# Side-chain replacements in a minibinder against a YdcF family protein

The target was a YdcF family protein from Alphaproteobacteria.

Target sequence: MGMLNFMDFGKSKKDDNPFPADRLAPADIALVFGMNSPQRPASHAINLWRQGYVNRLLFTGGFNHQLGAVEAEVMAETARYADIPEDAILIEPNACNTDQNAEFSAQLLAQYPSAPRLLIVTIHFHLKRACLAVARWHGPDAVCGWSCYPSCHYTAENWRESARAQQDITNEASKNRRYYAAEELSS

Starting binder sequence: MIEEITIEQLKKLAKNPKYRDKLEEVIEKLESGEIEVAFIDPDKAFLFGEGIRVKLEEKDIKF

Modelled complex:
């Protein structure tokens, strides 16, 4: 519950810094959201696994037309190349958007007798929406932490001058209002 | 730890004739924008990205 209140912290201040600090605690599974360059989230998640923050990696993301491949499969192949054991790799290959990433991963995890604690892995500006989606489908207590990676198009130092950064931030705010308005009000 | 590798670092590695041709191809792809990023895994002595797989030897990884 308090995790979503942390995500709203910056919106009430003039400093709109869109780079959430990591919240690292040992978790059961890293839930890794795909995107157009899936080796970036995969590399971030592999580093977390090697550091012992999680026992398993769940890669979620379906066919991506810009990539010409299934995002989750690309991430899993990256993990295999890094010698992550097969029994530590879970694949959700069908989701076409963030809400489905959360929904379909919840269906995959429903077979377990207790809900795994999740560490969210996503690009820095997407964290709030990822967490809202996960709270909707996995429950309000499923997320125990997060770790975000930066964009390759700008930095934490120059993002205010980047049109790409402004578009990323604006698109996320718009989608949060459109798809998660009730969840935002309760956070 | 897997890290993003820069064009400057790739150029240093490409001074080694063993890797020159493969790494110059990677540099070209990054400079043209065909790929956005490449990564190095020093634990596995492995450089990778979209459509890129280059096995290195640990002793040759110097920046």
């Amino acid at each position: 519950m308090g995790m979503l209140n942390f995500m709203d912290f910056g919106k009430s201040k003039k400093d709109d810094n869109p780079f959430p600090a990591d919240r690292l605690a040992p978790a059961d599974i890293a839930l890794v959201f795909g995107m157009n360059s899936p080796q970036r989230p995969a590399s971030h998640a592999i580093n977390l696994w090697r550091q012992g923050y999680v026992n398993r990696l769940l890669f979620t993301g379906g066919f991506n037309h810009q990539l010409g491949a299934v995002e989750a499969e690309v991430m899993a192949e990256t993990a295999r190349y890094a010698d992550i054991p097969e029994d530590a790799i879970l694949i959700e290959p069908n989701a076409c958007n963030t809400d489905q990433n959360a929904e379909f991963s919840a269906q995959l995890l429903a077979q377990y007798p207790s809900a795994p604690r999740l560490l969210i892995v996503t690009i820095h500006f997407h964290l709030k929406r990822a967490c809202l989606a996960v709270a909707r489908w996995h429950g309000p207590d499923a997320v125990c932490g997060w770790s975000c990676y930066p964009s390759c198009h700008y930095t934490a130092e120059n993002w205010r001058e980047s049109a790409r950064a402004q578009q990323d931030i604006t698109n996320e705010a718009s989608k949060n209002r459109r798809y998660y308005a009730a969840e935002e009000l309760s956070s | 730890m897997i890290e993003e590798i820069t064009i400057e670092q790739l150029k240093k590695l490409a001074k080694n004739p063993k890797y020159r041709d493969k790494l110059e191809e990677v540099i070209e792809k990054l400079e043209s924008g065909e790929i956005e990023v490449a990564f190095i895994d020093p634990d596995k002595a492995f450089l990778f990205g979209e459509g890129i797989r280059v096995k290195l030897e640990e002793k040759d990884i110097k920046f």

All structures and binding effects described here were computed rather than measured and, however plausible, remain predictions.

## 1. E50→Y

Replacing the binder's loop residue E50 with tyrosine was predicted to impair binding. The glutamate had only grazed target Q39 and L67. The variant could not be placed reliably on the target, so its contacts offered no explanation.

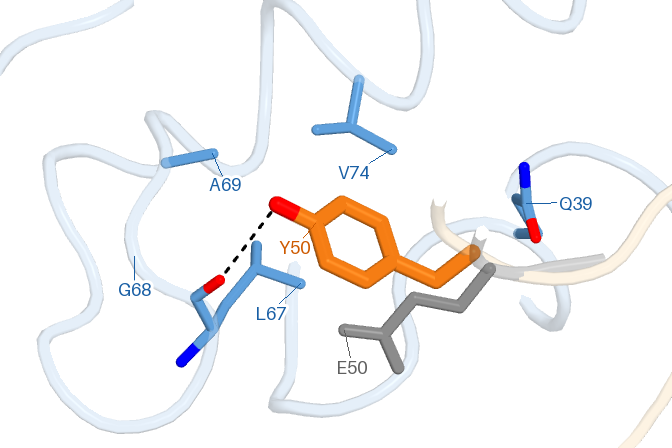
E50→Y near target Q39, L67 and V74, with the old side chain in gray, the new one in orange and target residues in blue. The close-ups each come from a single predicted structure, whose polar contacts are dashed; a bond that most other predictions lack is treated as absent in the text.

## 2. R53→F

R53→F, in the binder's third strand, was predicted to be tolerated. Arginine had rested against target Y81, and phenylalanine extended this packing to E77 and T78 on the same helix. The broader contact brought no evident benefit, and R53 was retained.

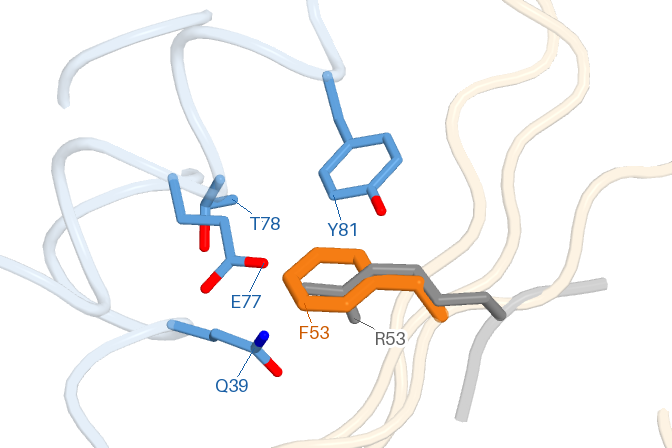
R53→F beside target E77, T78 and Y81.

## 3. E36→S

The modelled interaction got weaker with E36→S. This binder loop glutamate had hydrogen-bonded to target S37 and H153 while packing against C152. Serine may have been too short to reach these partners, although the variant's position on the target was uncertain.

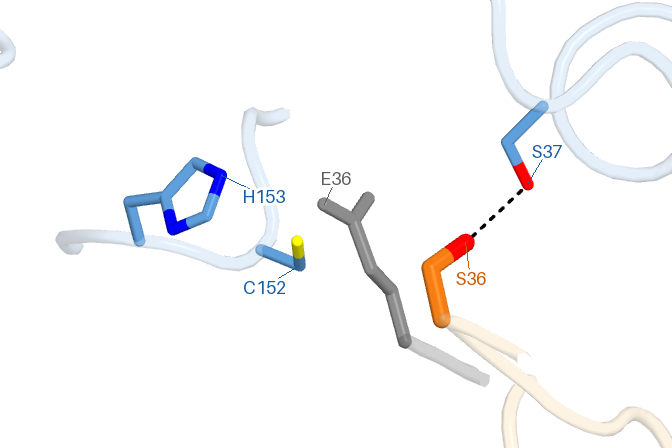
E36→S with target S37, C152 and H153.

## 4. E36→I

E36→I was also expected to give a weaker binder. No dependable complex emerged, but an isoleucine side chain cannot form the hydrogen bonds to target S37 and H153. Together with the serine result, this suggested a need for both reach and polarity.

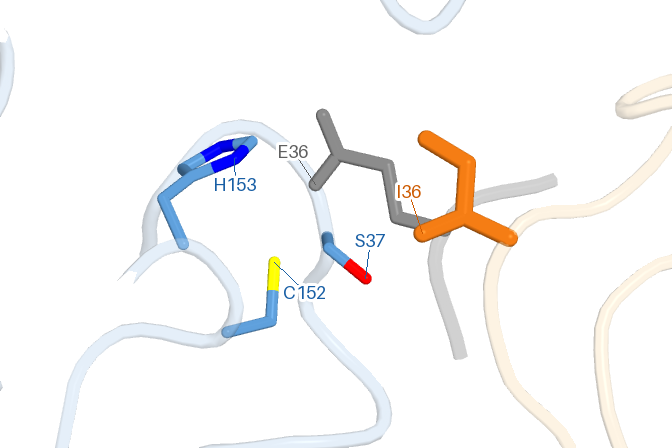
E36→I with target S37, C152 and H153.

## 5. F39→L

F39→L, in the binder's first strand, was predicted to be damaging. The phenyl ring had lain against Q39, R40 and S43 of a target helix. The leucine variant's binding mode was unresolved, but a smaller, branched side chain might cover this surface less well.

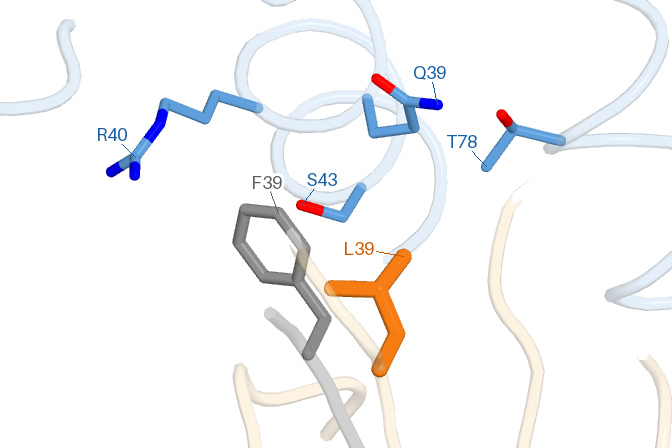
F39→L facing target Q39, R40 and S43.

## 6. F46→Y

F46→Y, in the binder's second strand, was predicted to improve binding and entered the working design. Both rings packed against target Y81. No hydrogen bond to the target appeared for the added hydroxyl, leaving the gain unexplained.

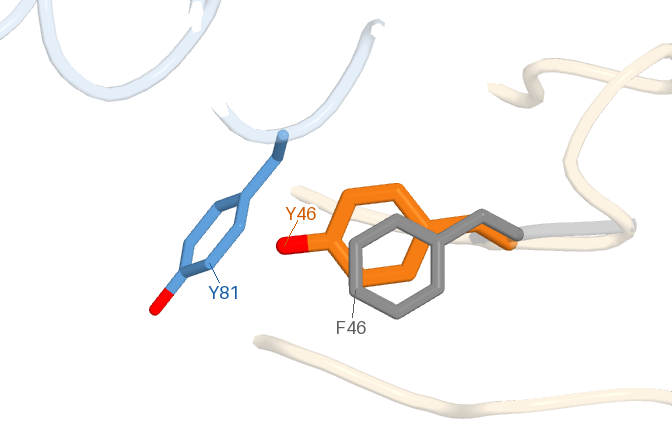
F46→Y next to target Y81.

## 7. K44→P

With K44→P, the modelled interaction got much weaker. The binder's loop lysine had packed against target A82 and D83 and formed a salt bridge with the latter. No reliable pose was obtained. Proline lacks a hydrogen-bond donor and restricts the backbone, either of which could have mattered.

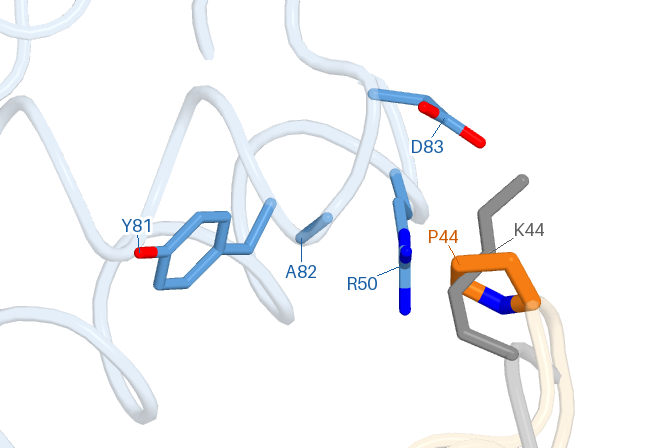
K44→P near target R50, A82 and D83.

## 8. D41→E

D41→E was predicted to be highly damaging. The aspartate, on the binder's first strand, had formed a salt bridge with target R50. Glutamate preserves the charge but adds a methylene group, suggesting that the carboxylate's placement was important. The modelled complex was too uncertain to confirm this.

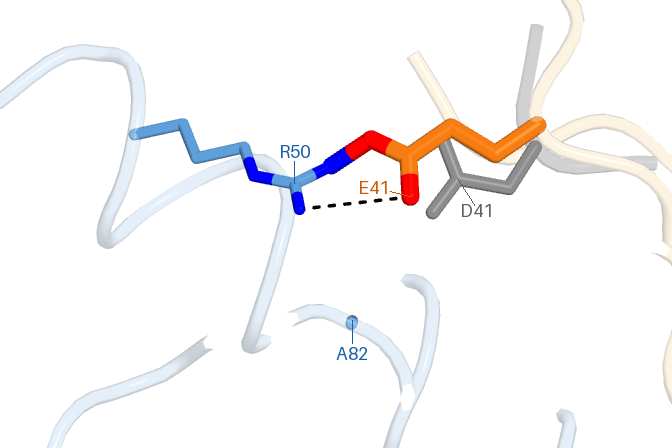
D41→E near target R50 and A82.

## 9. D43→Q

D43→Q was predicted to be advantageous and joined Y46 in the working design. In this binder loop, a salt bridge to target R50 gave way to packing against the same arginine. Since binder D41 already paired with R50, a neutral neighbour may have suited the site better than a second negative charge.

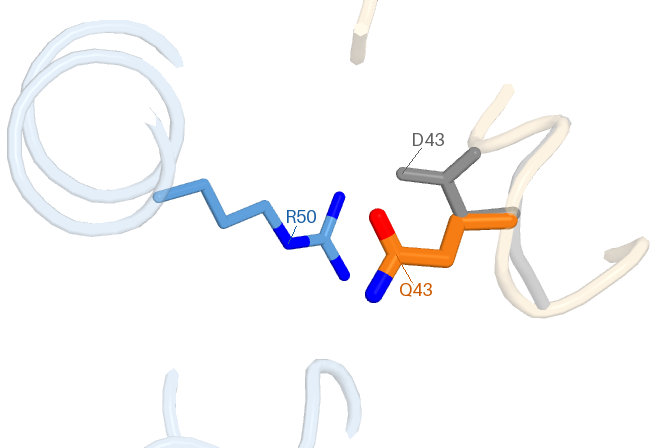
D43→Q beside target R50.

## 10. F48→S

The F48→S variant was far inferior by the score. Phenylalanine, on the binder's second strand, had packed against target Q39 and T78, spanning two helices. Serine hydrogen-bonded to Q39 but lost that packing, and a small polar contact apparently could not substitute for the ring's nonpolar surface.

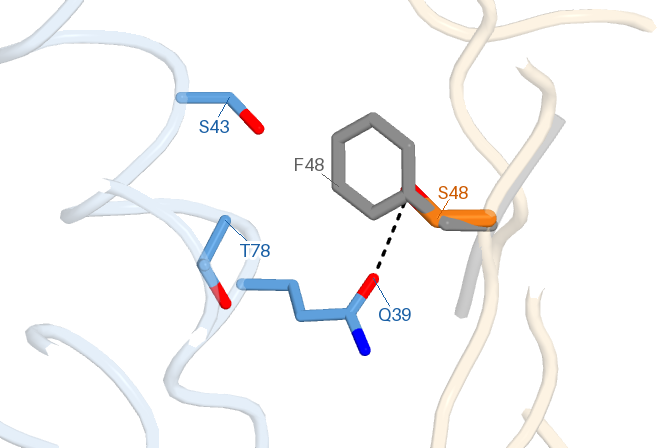
F48→S with target Q39, S43 and T78.

## 11. I2→T

I2→T, near the binder's N-terminus, was predicted to impair binding severely. Isoleucine had packed against target S43 and I46, with a backbone hydrogen bond to N47. The variant found no well-defined position. Threonine retains the branching but is smaller and more polar, probably a poorer match for I46.

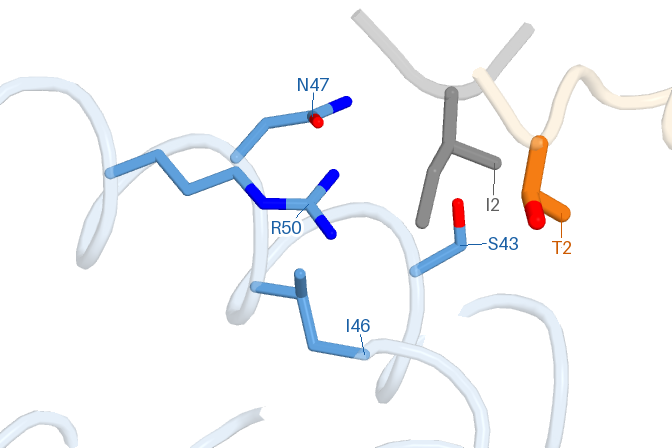
I2→T near target S43, I46 and N47.

## 12. E50→F

E50→F was expected to yield a much weaker binder. Where glutamate had made only glancing contact with target Q39 and L67, phenylalanine packed against L67 and V74 and formed a backbone hydrogen bond to Q39. These added contacts did not account for the decline, but both aromatic replacements at this position had fared poorly.

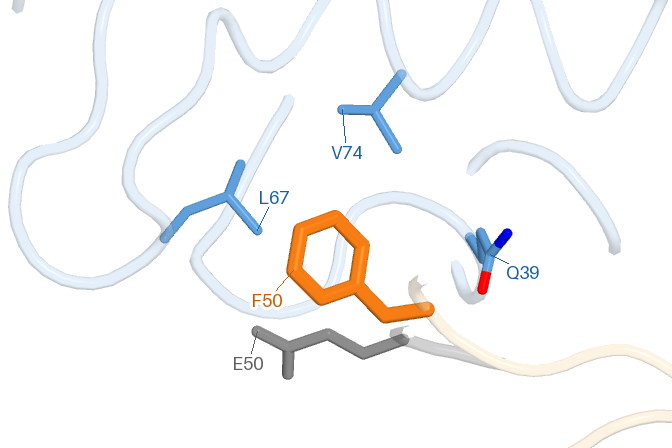
E50→F among target Q39, L67 and V74.

## 13. I2→Y

The modelled interaction got far weaker with I2→Y. The complex could not be modelled with confidence. Tyrosine may have been too bulky for the place isoleucine occupied against target S43 and I46. With threonine also disfavored, the site appeared to prefer a medium-sized aliphatic group.

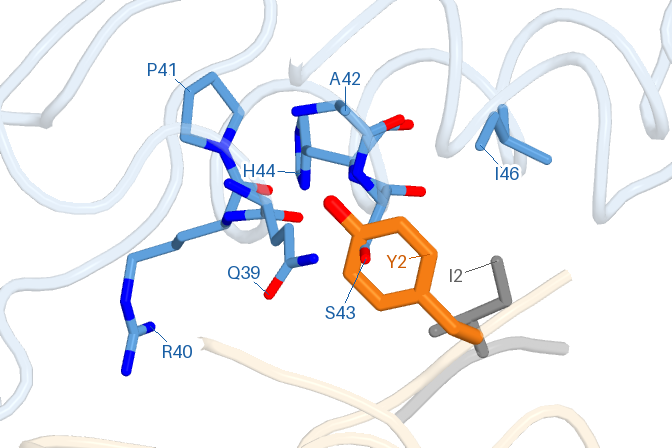
I2→Y, laid onto the earlier design's pose, near target S43 and I46.

## 14. K44→N

K44→N left predicted binding essentially unchanged, and the working design kept its lysine. The salt bridge and packing with target D83 were exchanged for hydrogen bonds to R50 and D83 and packing against A82. A positive charge therefore seemed dispensable when other polar contacts took its place.

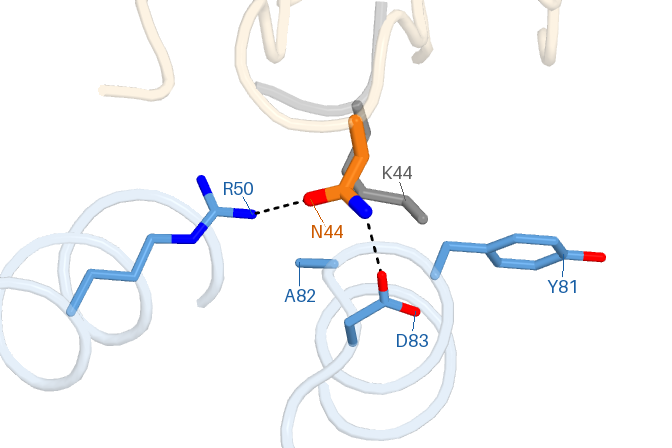
K44→N with target R50, A82 and D83.

## 15. F39→T

F39→T was predicted to be strongly damaging. Threonine only brushed target Q39 and S43, whereas the ring had packed against both and against R40. Elsewhere, binder F48 gained contact with target Y81, and binder E50 packed against target S37 and hydrogen-bonded to the target Q39 backbone. These additions apparently failed to offset the missing ring.

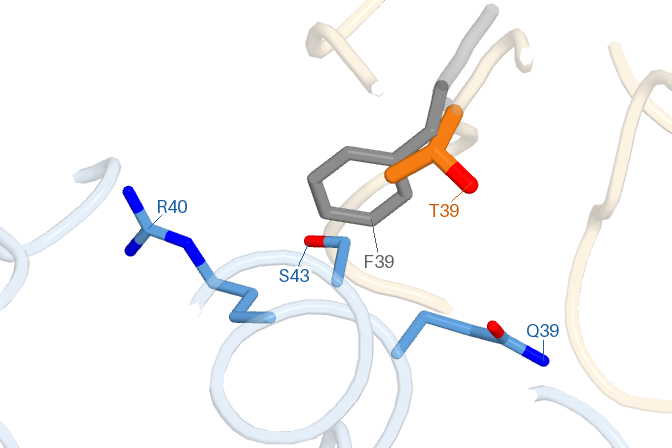
F39→T facing target Q39, R40 and S43.

## 16. V37→D

V37→D was predicted to improve binding greatly and was carried forward alongside Q43 and Y46. In the working design, this binder loop valine had packed against target R40. Aspartate kept that contact and added a salt bridge, while binder E50 gained a hydrogen bond to target Q39. Pairing the arginine with an opposite charge was the likeliest source of the gain, though the new hydrogen bond may have contributed.

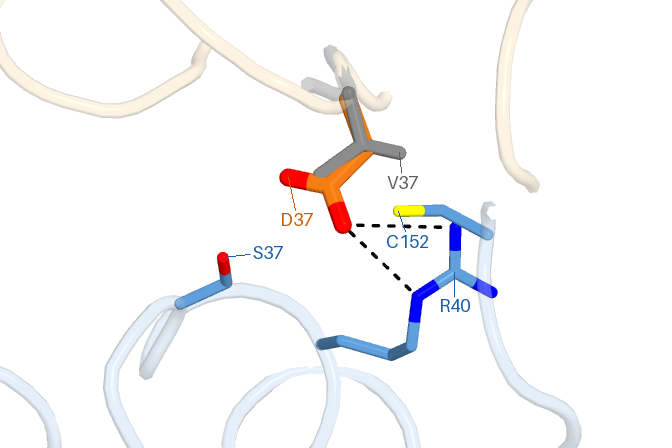
V37→D near target S37, R40 and C152.

## 17. F39→Q

Compared with the working design, F39→Q was far inferior by the score. The new glutamine hydrogen-bonded to target S43, but the ring's packing against target Q39, R40 and S43 disappeared, as did the hydrogen bond from binder E50 to target Q39. As with leucine and threonine, the result pointed to a need for a broad, flat side chain.

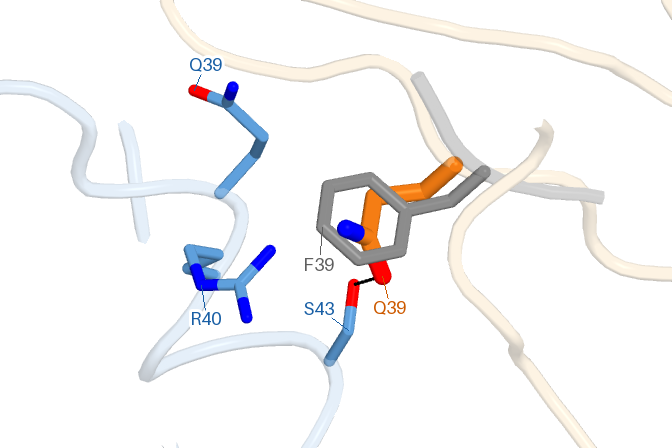
Binder F39→Q facing target Q39, R40 and S43.

## 18. K44→Y

K44→Y was predicted to impair binding sharply. Lysine had packed against target A82 and D83 and paired with the D83 carboxylate, whereas the tyrosine variant gave no trustworthy pose. Because neutral asparagine had been tolerated, the ring's bulk or shape was a likelier cause than the loss of charge.

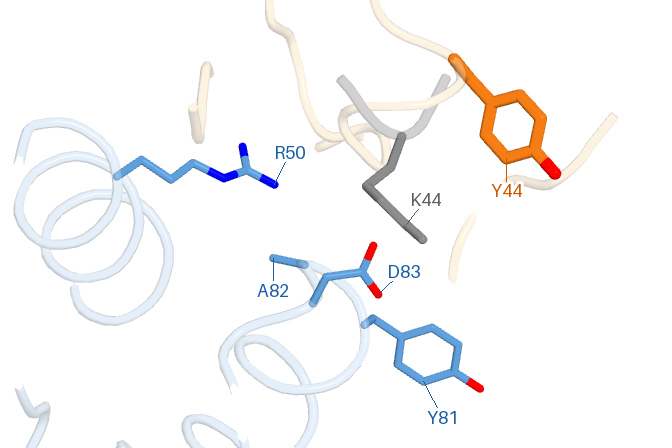
K44→Y, laid onto the earlier design's pose, near target R50, A82 and D83.

## Final design and target preferences

The best design overall carried V37→D/D43→Q/F46→Y. It was expected to be a much stronger binder than the starting design, and its interface was modelled with confidence.

Final binder sequence: MIEEITIEQLKKLAKNPKYRDKLEEVIEKLESGEIEDAFIDPQKAYLFGEGIRVKLEEKDIKF

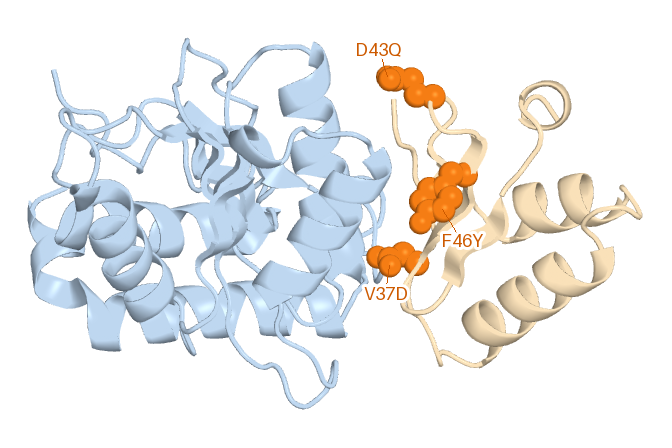
The whole final complex, with the target in pale blue, the binder in pale orange and side chains that differ from the start as orange spheres.

The predictions favored nonpolar packing on the target's helices: binder F39 against target Q39, R40 and S43, F48 against target Q39 and T78, and I2 against target S43 and I46. Every replacement tried at these binder positions was disfavored, even those that formed a new hydrogen bond. Tyrosine was preferred to phenylalanine at binder position 46, although it was not among the final complex's contacts.

Around this packing, the predictions favored well-placed acidic groups. Target R40 paired with binder D37 and the unvaried E4. Target R50 was best served by the short D41 with a neutral Q43 nearby, and target S37 and H153 by the long, polar E36. Binder position 44 accepted lysine or asparagine, both able to bond to target D83, and position 53 accepted arginine or phenylalanine against target Y81.

The predictions argued against shrinking either phenylalanine at binder positions 39 and 48, lengthening D41, shortening E36 or making it nonpolar, placing proline at 44, and introducing aromatic rings at 2, 44 or 50.